Scientist: How can a nanobody grip a site where greasy side chains lie among charged loops? The target is the coenzyme Q-binding protein COQ10 START domain-containing protein.

Target: MAGHTDNHIVIDAPLDLVWEMTNDVPNWPALFSEYASAEVLERDGDTVTFRLTMHPDEDGQVWSWVSKRTPDRDSRTVRAERVETGPFEFMHIFWEYTGEPGGGVRMRWVQDFHMKPAAPVDDEQMTAHLNRNTAVQMALIKDKVEAAAHAVTG

Starting nanobody: DVQLVESGGGLVQAGGSLRLSCAASGFSSSTVLIYWGRQAPGKGREWVSGIFTDSGSTYYADSVKGRFTISRDNAKNTLYLQMNNLKPEDTALYYCARFVSYDDDNNYWGQGTQVTVSS

The two are predicted to dock like this:
Amino acid sequence: MAGHTDNHIVIDAPLDLVWEMTNDVPNWPALFSEYASAEVLERDGDTVTFRLTMHPDEDGQVWSWVSKRTPDRDSRTVRAERVETGPFEFMHIFWEYTGEPGGGVRMRWVQDFHMKPAAPVDDEQMTAHLNRNTAVQMALIKDKVEAAAHAVTG
Amino acid sequence: DVQLVESGGGLVQAGGSLRLSCAASGFSSSTVLIYWGRQAPGKGREWVSGIFTDSGSTYYADSVKGRFTISRDNAKNTLYLQMNNLKPEDTALYYCARFVSYDDDNNYWGQGTQVTVSS
Repeated sequence: MAGHTDNHIVIDAPLDLVWEMTNDVPNWPALFSEYASAEVLERDGDTVTFRLTMHPDEDGQVWSWVSKRTPDRDSRTVRAERVETGPFEFMHIFWEYTGEPGGGVRMRWVQDFHMKPAAPVDDEQMTAHLNRNTAVQMALIKDKVEAAAHAVTG
Repeated sequence: DVQLVESGGGLVQAGGSLRLSCAASGFSSSTVLIYWGRQAPGKGREWVSGIFTDSGSTYYADSVKGRFTISRDNAKNTLYLQMNNLKPEDTALYYCARFVSYDDDNNYWGQGTQVTVSS
């Protein structure tokens, strides 16, 4: 049975800024404080293959994996997946950006995944974890994008 | 490196209790779940119980639910497994481990502590 999440947040900023900041992979360390680097490995049409690297943990262990993503500005969506799947059989990500009638942008973050049999958590347990983590990450993204919007307009 | 040191195993009669401890040098911020597994002779490794580091939510295998309790002392960086009403089928090498969502190899565990339950 596959795991599924579907989370959203409203970001009070112009669509172009939300899109640019959240899709600028090389600058993701500024947006996601947990990443030490985000390195583009390959571009094939609109698809970007990239390596994410975490800051070293307390034991000096560095975690790193490859993903790919395909943004589509016209449809205001992004489809992504882990290439190095880690404990997942697959991890597929979908982002969607929708303008709000009163202003701001609704950013939607969907995860579809399945855990490998050897993993110590199942899809239900991992779904609960991902919902908690995604809510935290979306709130942080919202804060940073809104701060940038105020600095530009202010 | 993470160092995980299990203790508290031993020989106990059926119906008895044991408390296992897992001392860690530290569980990093990358750790999603800290858990106990076990391996009985002639069997593969079996997931027993885990605790999520972010929420503190606990999970148990059906075979131990209601008899085992996992807990964590953050100040001491120690994971515990209280095992009550032990049965001969609980006989195994018990090990603690950590799970990170970034890596294929989620078998970061110690040497293990032997639990033997006599009938």

Colleague: It must cover nonpolar surface without stranding charges. All structures and outcomes here are computed, not measured. Numbering is sequential along each chain; edited residues are the binder's, and their partners the target's.

Scientist: What about tyrosine in place of Phe52, tryptophan in place of Asp103 and leucine in place of Asp104?

Colleague: Phe52 in CDR2 meets target Val121, Gln125 and His129. In CDR3, Asp103 touches Trp63 and Asp104 pairs with Lys116. Predicted binding is far weaker, with no reliable pose. Removing that salt bridge may contribute.

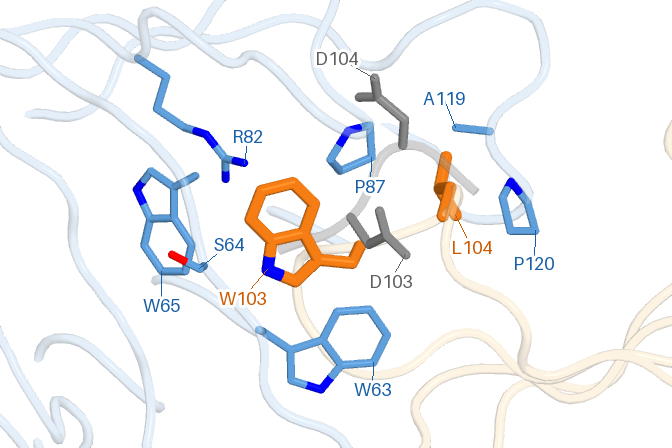
Tryptophan and leucine in place of Asp103 and Asp104, near target Trp63 and Pro87, with old side chains gray, new ones orange and target residues blue. Only one of the repeated predictions is pictured each time, with dashes for its possible hydrogen bonds; a bond that most other predictions lack is treated as absent in the text.

Scientist: And tryptophan in place of Phe99?

Colleague: This CDR3 ring rests against Pro87, Pro120 and Val121. The variant comes out ahead in the prediction, becoming the best design so far. Tryptophan keeps those partners and adds Met115 and Met126, probably filling a nonpolar hollow better, although two hydrogen bonds disappear elsewhere.

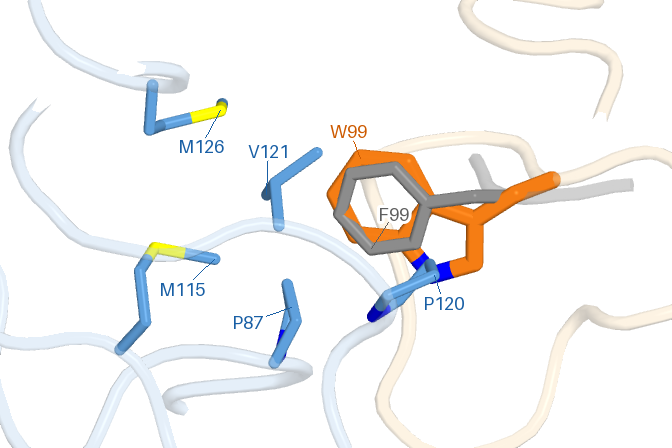
Tryptophan in place of Phe99, among target Pro87, Met115, Pro120, Val121 and Met126.

Scientist: Building on that, aspartate in place of Ser30?

Colleague: Ser30 in CDR1 hydrogen-bonds to Asp57 and touches Trp63. The edit is predicted to be very damaging. No dependable pose emerges, but the two carboxylates would plausibly repel.

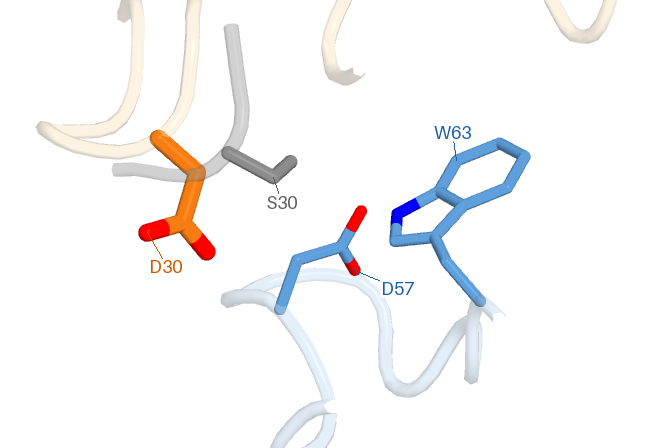
Aspartate in place of Ser30, beside target Asp57 and Trp63.

Scientist: Valine in place of Tyr35, methionine in place of Val100 and leucine in place of Asn106?

Colleague: Tyr35 in CDR1 contacts Pro120; the other two, in CDR3, contact Trp63. Predicted binding is weaker. Methionine still reaches Trp63, but valine and leucine lack steady partners, and two CDR1 hydrogen bonds vanish. These losses may outweigh new polar contacts elsewhere.

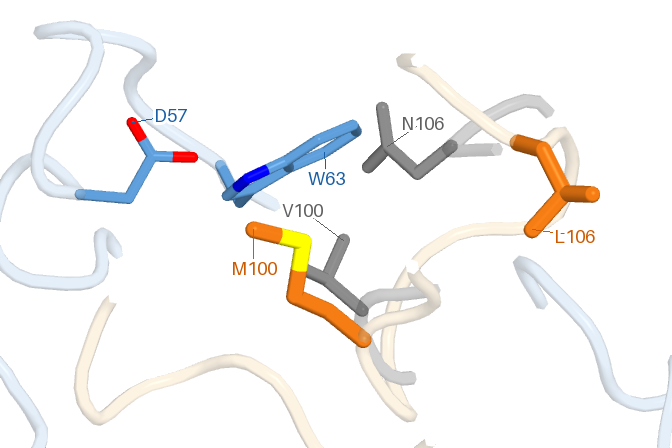
Methionine and leucine in place of Val100 and Asn106, with target Asp57 and Trp63.

Scientist: What of lysine in place of Tyr35, leucine in place of Tyr59 and tyrosine in place of Asp104?

Colleague: Tyr35 touches Pro120, Tyr59 in CDR2 hydrogen-bonds to that proline's backbone, and Asp104 pairs with Lys116. This is expected to be a much weaker binder. Its placement is uncertain, though the replacements cannot supply that hydrogen bond or salt bridge.

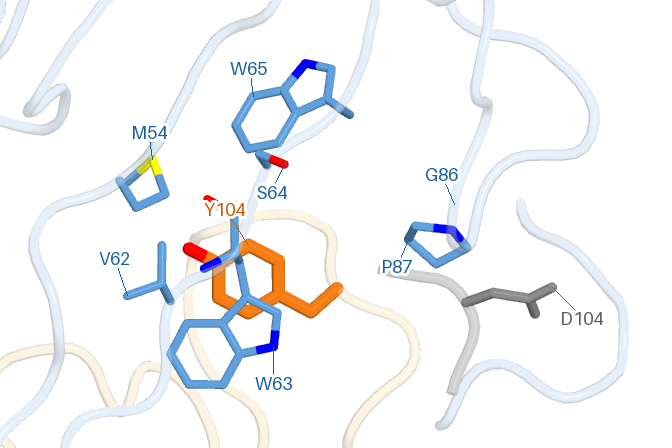
Tyrosine in place of Asp104, overlaid on the earlier pose near target Trp63 and Gly86.

Scientist: Glycine in place of Ser28 and methionine in place of Arg98?

Colleague: Ser28 in CDR1 hydrogen-bonds to Asp57; Arg98 in CDR3 lies against Trp63. Together the edits are predicted to destabilize the complex severely, leaving no trustworthy pose. Losing a hydroxyl and a positive charge near an acidic loop may be responsible.

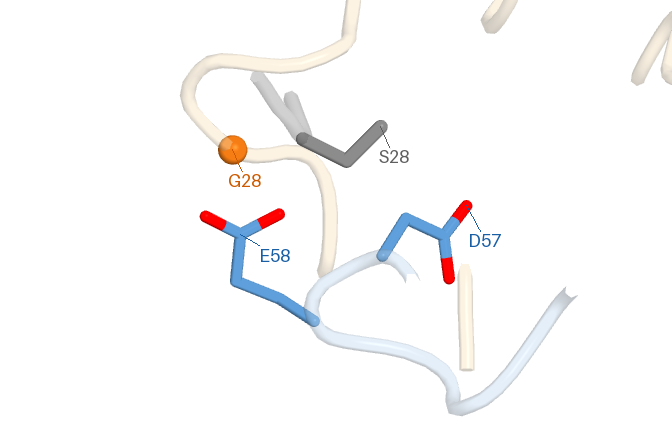
Glycine in place of Ser28, overlaid on the earlier pose beside target Asp57 and Glu58.

Scientist: How about threonine in place of Asp54 and leucine in place of Ser101?

Colleague: Asp54 in CDR2 forms a salt bridge with Arg132, while Ser101 in CDR3 grazes Arg82, Pro87, Phe88 and Met126. The variant falls far behind in the prediction. Its contacts are unresolved, but neutral threonine cannot preserve the charge pair.

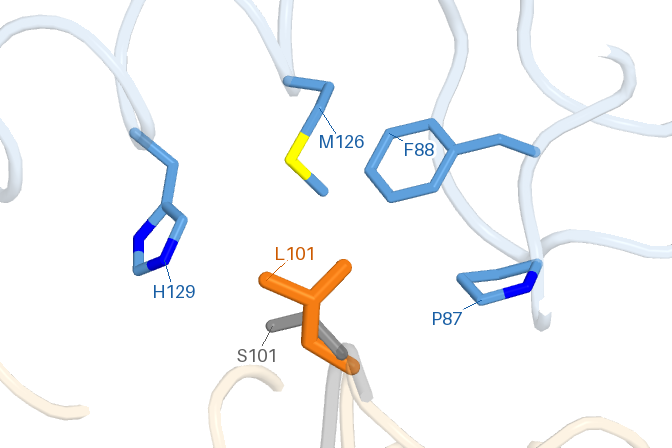
Leucine in place of Ser101, near target Pro87, Phe88 and Met126.

Scientist: Aspartate in place of Ser101, valine in place of Tyr102 and serine in place of Asp103?

Colleague: Ser101 and Asp103 only brush the target. Tyr102 covers Met54, Trp63 and Trp65, with a backbone hydrogen bond to Arg82. Predicted binding is stronger, making this the best design so far. Asp101 touches Met126 and hydrogen-bonds to His129, valine retains tyrosine's partners, and Ser103 settles against Trp63. Engaging two loose positions may explain the gain, though no edit is isolated.

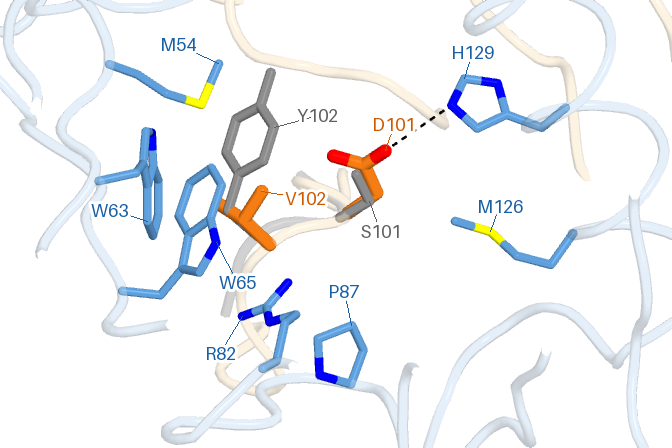
Aspartate and valine in place of Ser101 and Tyr102, with target Trp63, Arg82 and His129.

Scientist: From there, isoleucine in place of Ser28, methionine in place of Phe52 and serine in place of Arg98?

Colleague: Ser28 hydrogen-bonds to Asp57, Phe52 spans Val121, Gln125 and His129, and Arg98 skims Trp63. Predicted binding is much weaker. Isoleucine touches Asp57 without bonding, methionine keeps only His129, and serine has no steady partner. Binder Tyr59 also loses its hydrogen bond, suggesting wider loosening.

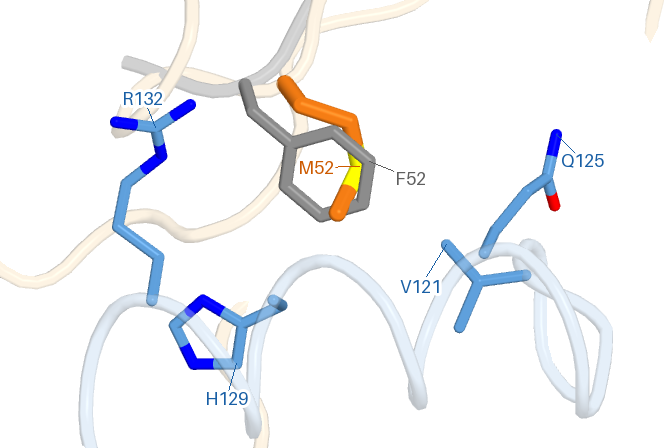
Methionine in place of Phe52, near target Val121, Gln125 and His129.

Scientist: Tyrosine in place of Ser28, with methionine in place of Tyr59?

Colleague: The original hydroxyls bond to Asp57 and the Pro120 backbone, respectively. The pair is predicted to be highly damaging. Tyr28 merely grazes Glu58, while Met59 retains contact with Val121 and Gln125. Both hydrogen bonds go, and a new one from binder Trp47 to Pro120 apparently cannot compensate.

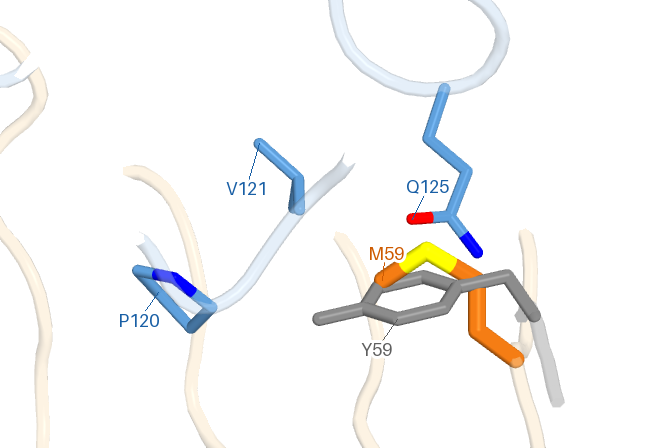
Methionine in place of Tyr59, beside target Pro120, Val121 and Gln125.

Scientist: What about arginine in place of Ser29, glutamate in place of Asp54 and methionine in place of Trp99?

Colleague: Ser29 in CDR1 makes a backbone hydrogen bond with Glu58, Asp54 pairs with Arg132, and Trp99 occupies the nonpolar hollow. The prediction puts this far behind, without a settled pose. Losing the large ring is one possible cause.

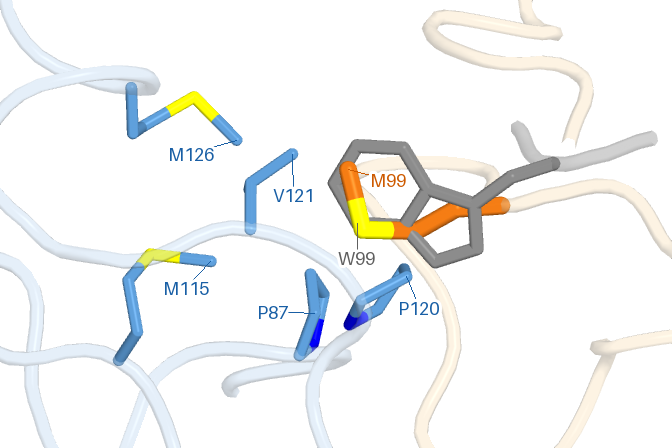
Methionine in place of Trp99, among target Pro87, Met115 and Met126.

Scientist: Phenylalanine in place of Leu33 and tyrosine in place of Ser55?

Colleague: Leu33 in CDR1 touches Pro120; Ser55 in CDR2 hydrogen-bonds to Arg132. A far weaker binder is expected. Phenylalanine adds Val121, but tyrosine meets Arg132 without bonding, and binder Tyr59 loses its hydrogen bond and Val121 contact. The added bulk may displace neighbors.

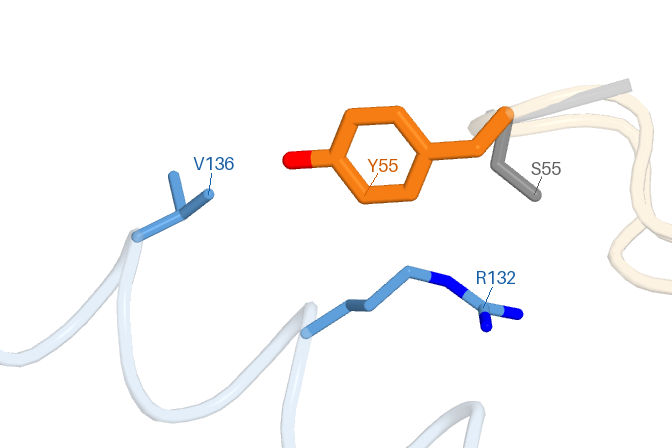
Tyrosine in place of Ser55, near target Arg132 and Val136.

Scientist: Histidine in place of Phe52, methionine in place of Tyr59 and asparagine in place of Asp104?

Colleague: Both rings lie against Val121 and Gln125, and Asp104 pairs with Lys116. These edits are predicted to destabilize the complex greatly. No credible pose remains; reduced aromatic packing and the missing hydroxyl and charge could all matter.

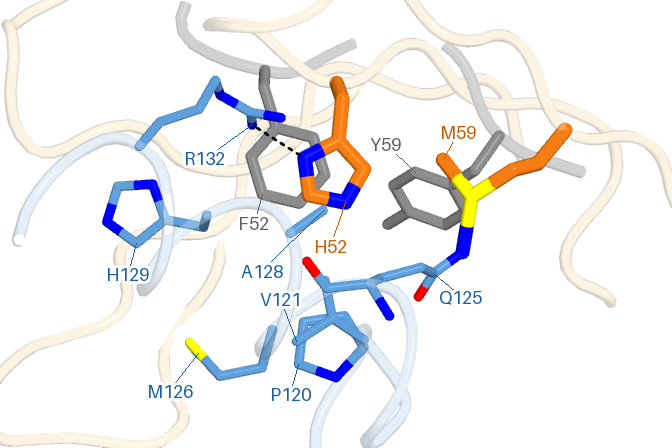
Histidine and methionine in place of Phe52 and Tyr59, with target Pro120, Gln125 and His129.

Scientist: And threonine in place of Val32, lysine in place of Tyr35 and leucine in place of Val102?

Colleague: Val32 in CDR1 touches His129, Tyr35 touches Pro120, and Val102 covers Met54, Trp63 and Trp65. Predicted binding is far weaker, and the geometry is unclear. Burying lysine beside proline may be costly, but that edit never appears alone.

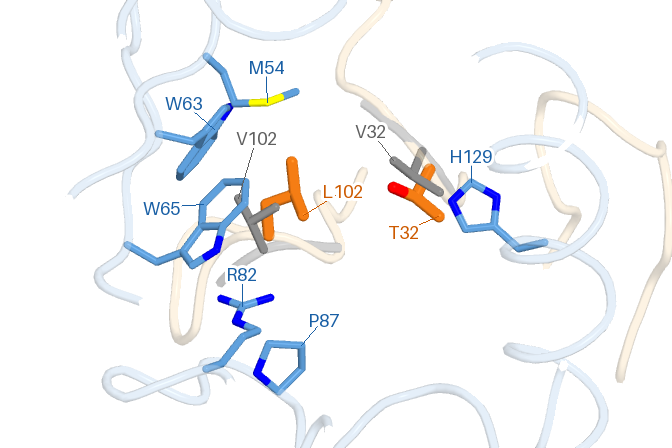
Threonine and leucine in place of Val32 and Val102, with target Trp63, Trp65 and His129.

Scientist: Just leucine in place of Trp99?

Colleague: Tryptophan contacts Pro87, Met115, Pro120, Val121 and Met126. The variant comes out far behind in the prediction, with no convincing pose. Since phenylalanine also trails tryptophan, this hollow seems to need a broad ring as well as greasiness.

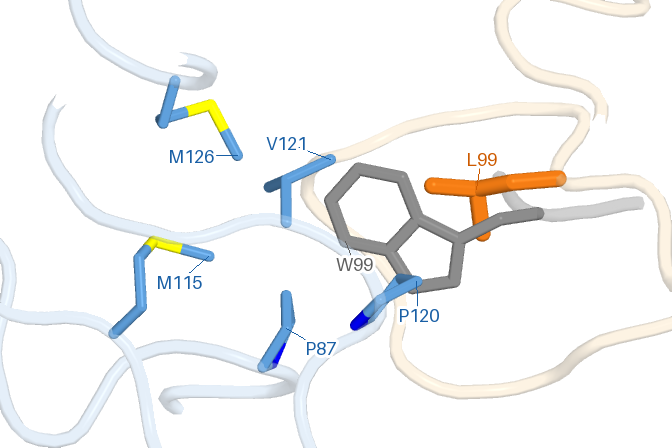
Leucine in place of Trp99, among target Pro87, Met115 and Val121.

Scientist: Asparagine in place of Val100 and tyrosine in place of Val102?

Colleague: Both valines touch Trp63, and Val102 also meets Met54, Trp65 and Arg82. The pair is predicted to be advantageous and is kept. Those contacts persist, while binder Asp101 trades its His129 hydrogen bond for a backbone one with Arg82, and binder Ser30 and Leu33 gain packing. The loop may sit better, though the edited residues' own contacts don't explain it.

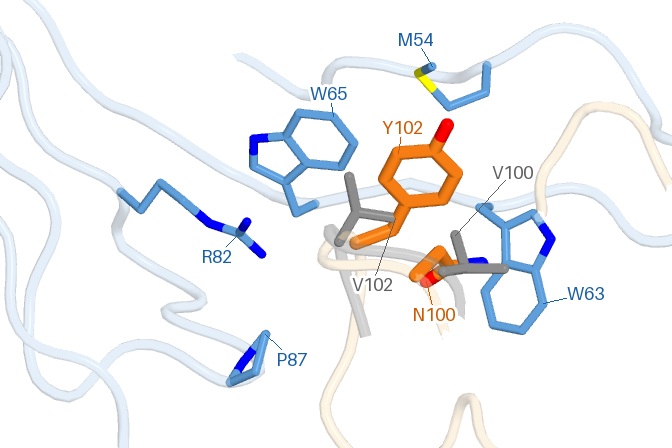
Asparagine and tyrosine in place of Val100 and Val102, near target Met54, Trp63 and Trp65.

Scientist: Which design is best overall?

Colleague: That one, with far stronger predicted binding than the start and a confidently modelled interface. It carries Trp99, Asn100, Asp101 and Ser103, with Tyr102 restored.

Final nanobody: DVQLVESGGGLVQAGGSLRLSCAASGFSSSTVLIYWGRQAPGKGREWVSGIFTDSGSTYYADSVKGRFTISRDNAKNTLYLQMNNLKPEDTALYYCARWNDYSDDNNYWGQGTQVTVSS

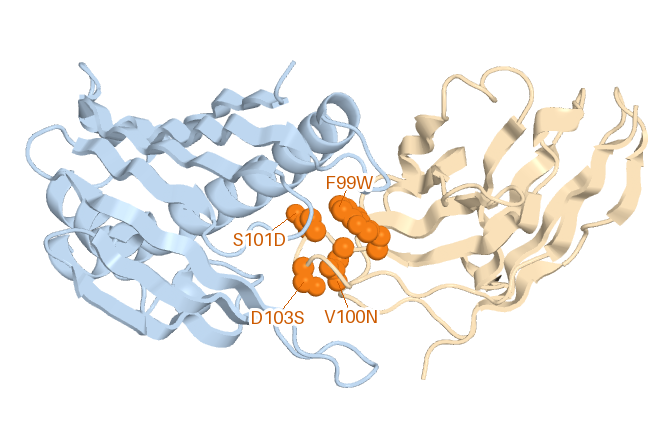
The final complex, with target pale blue, binder pale orange and side chains differing from the start as orange spheres.

Scientist: So what does this target want?

Colleague: Most clearly, the predictions favor binder Trp99 in the hollow reaching target Met115 and Met126, and serine over aspartate at binder position 30, beside target Asp57.

Evidence from combined edits is less certain. It favors binder Tyr102 over the target's Trp63 and Trp65, flanked by small polar side chains, and binder rings Tyr35, Phe52 and Tyr59 along the target's Pro120 loop and adjoining helix. It also supports small hydroxyl side chains at binder positions 28 and 55, and aspartates at 54 and 104 facing target Arg132 and Lys116. The predictions argue against shrinking those rings, enlarging those serines or removing those charges.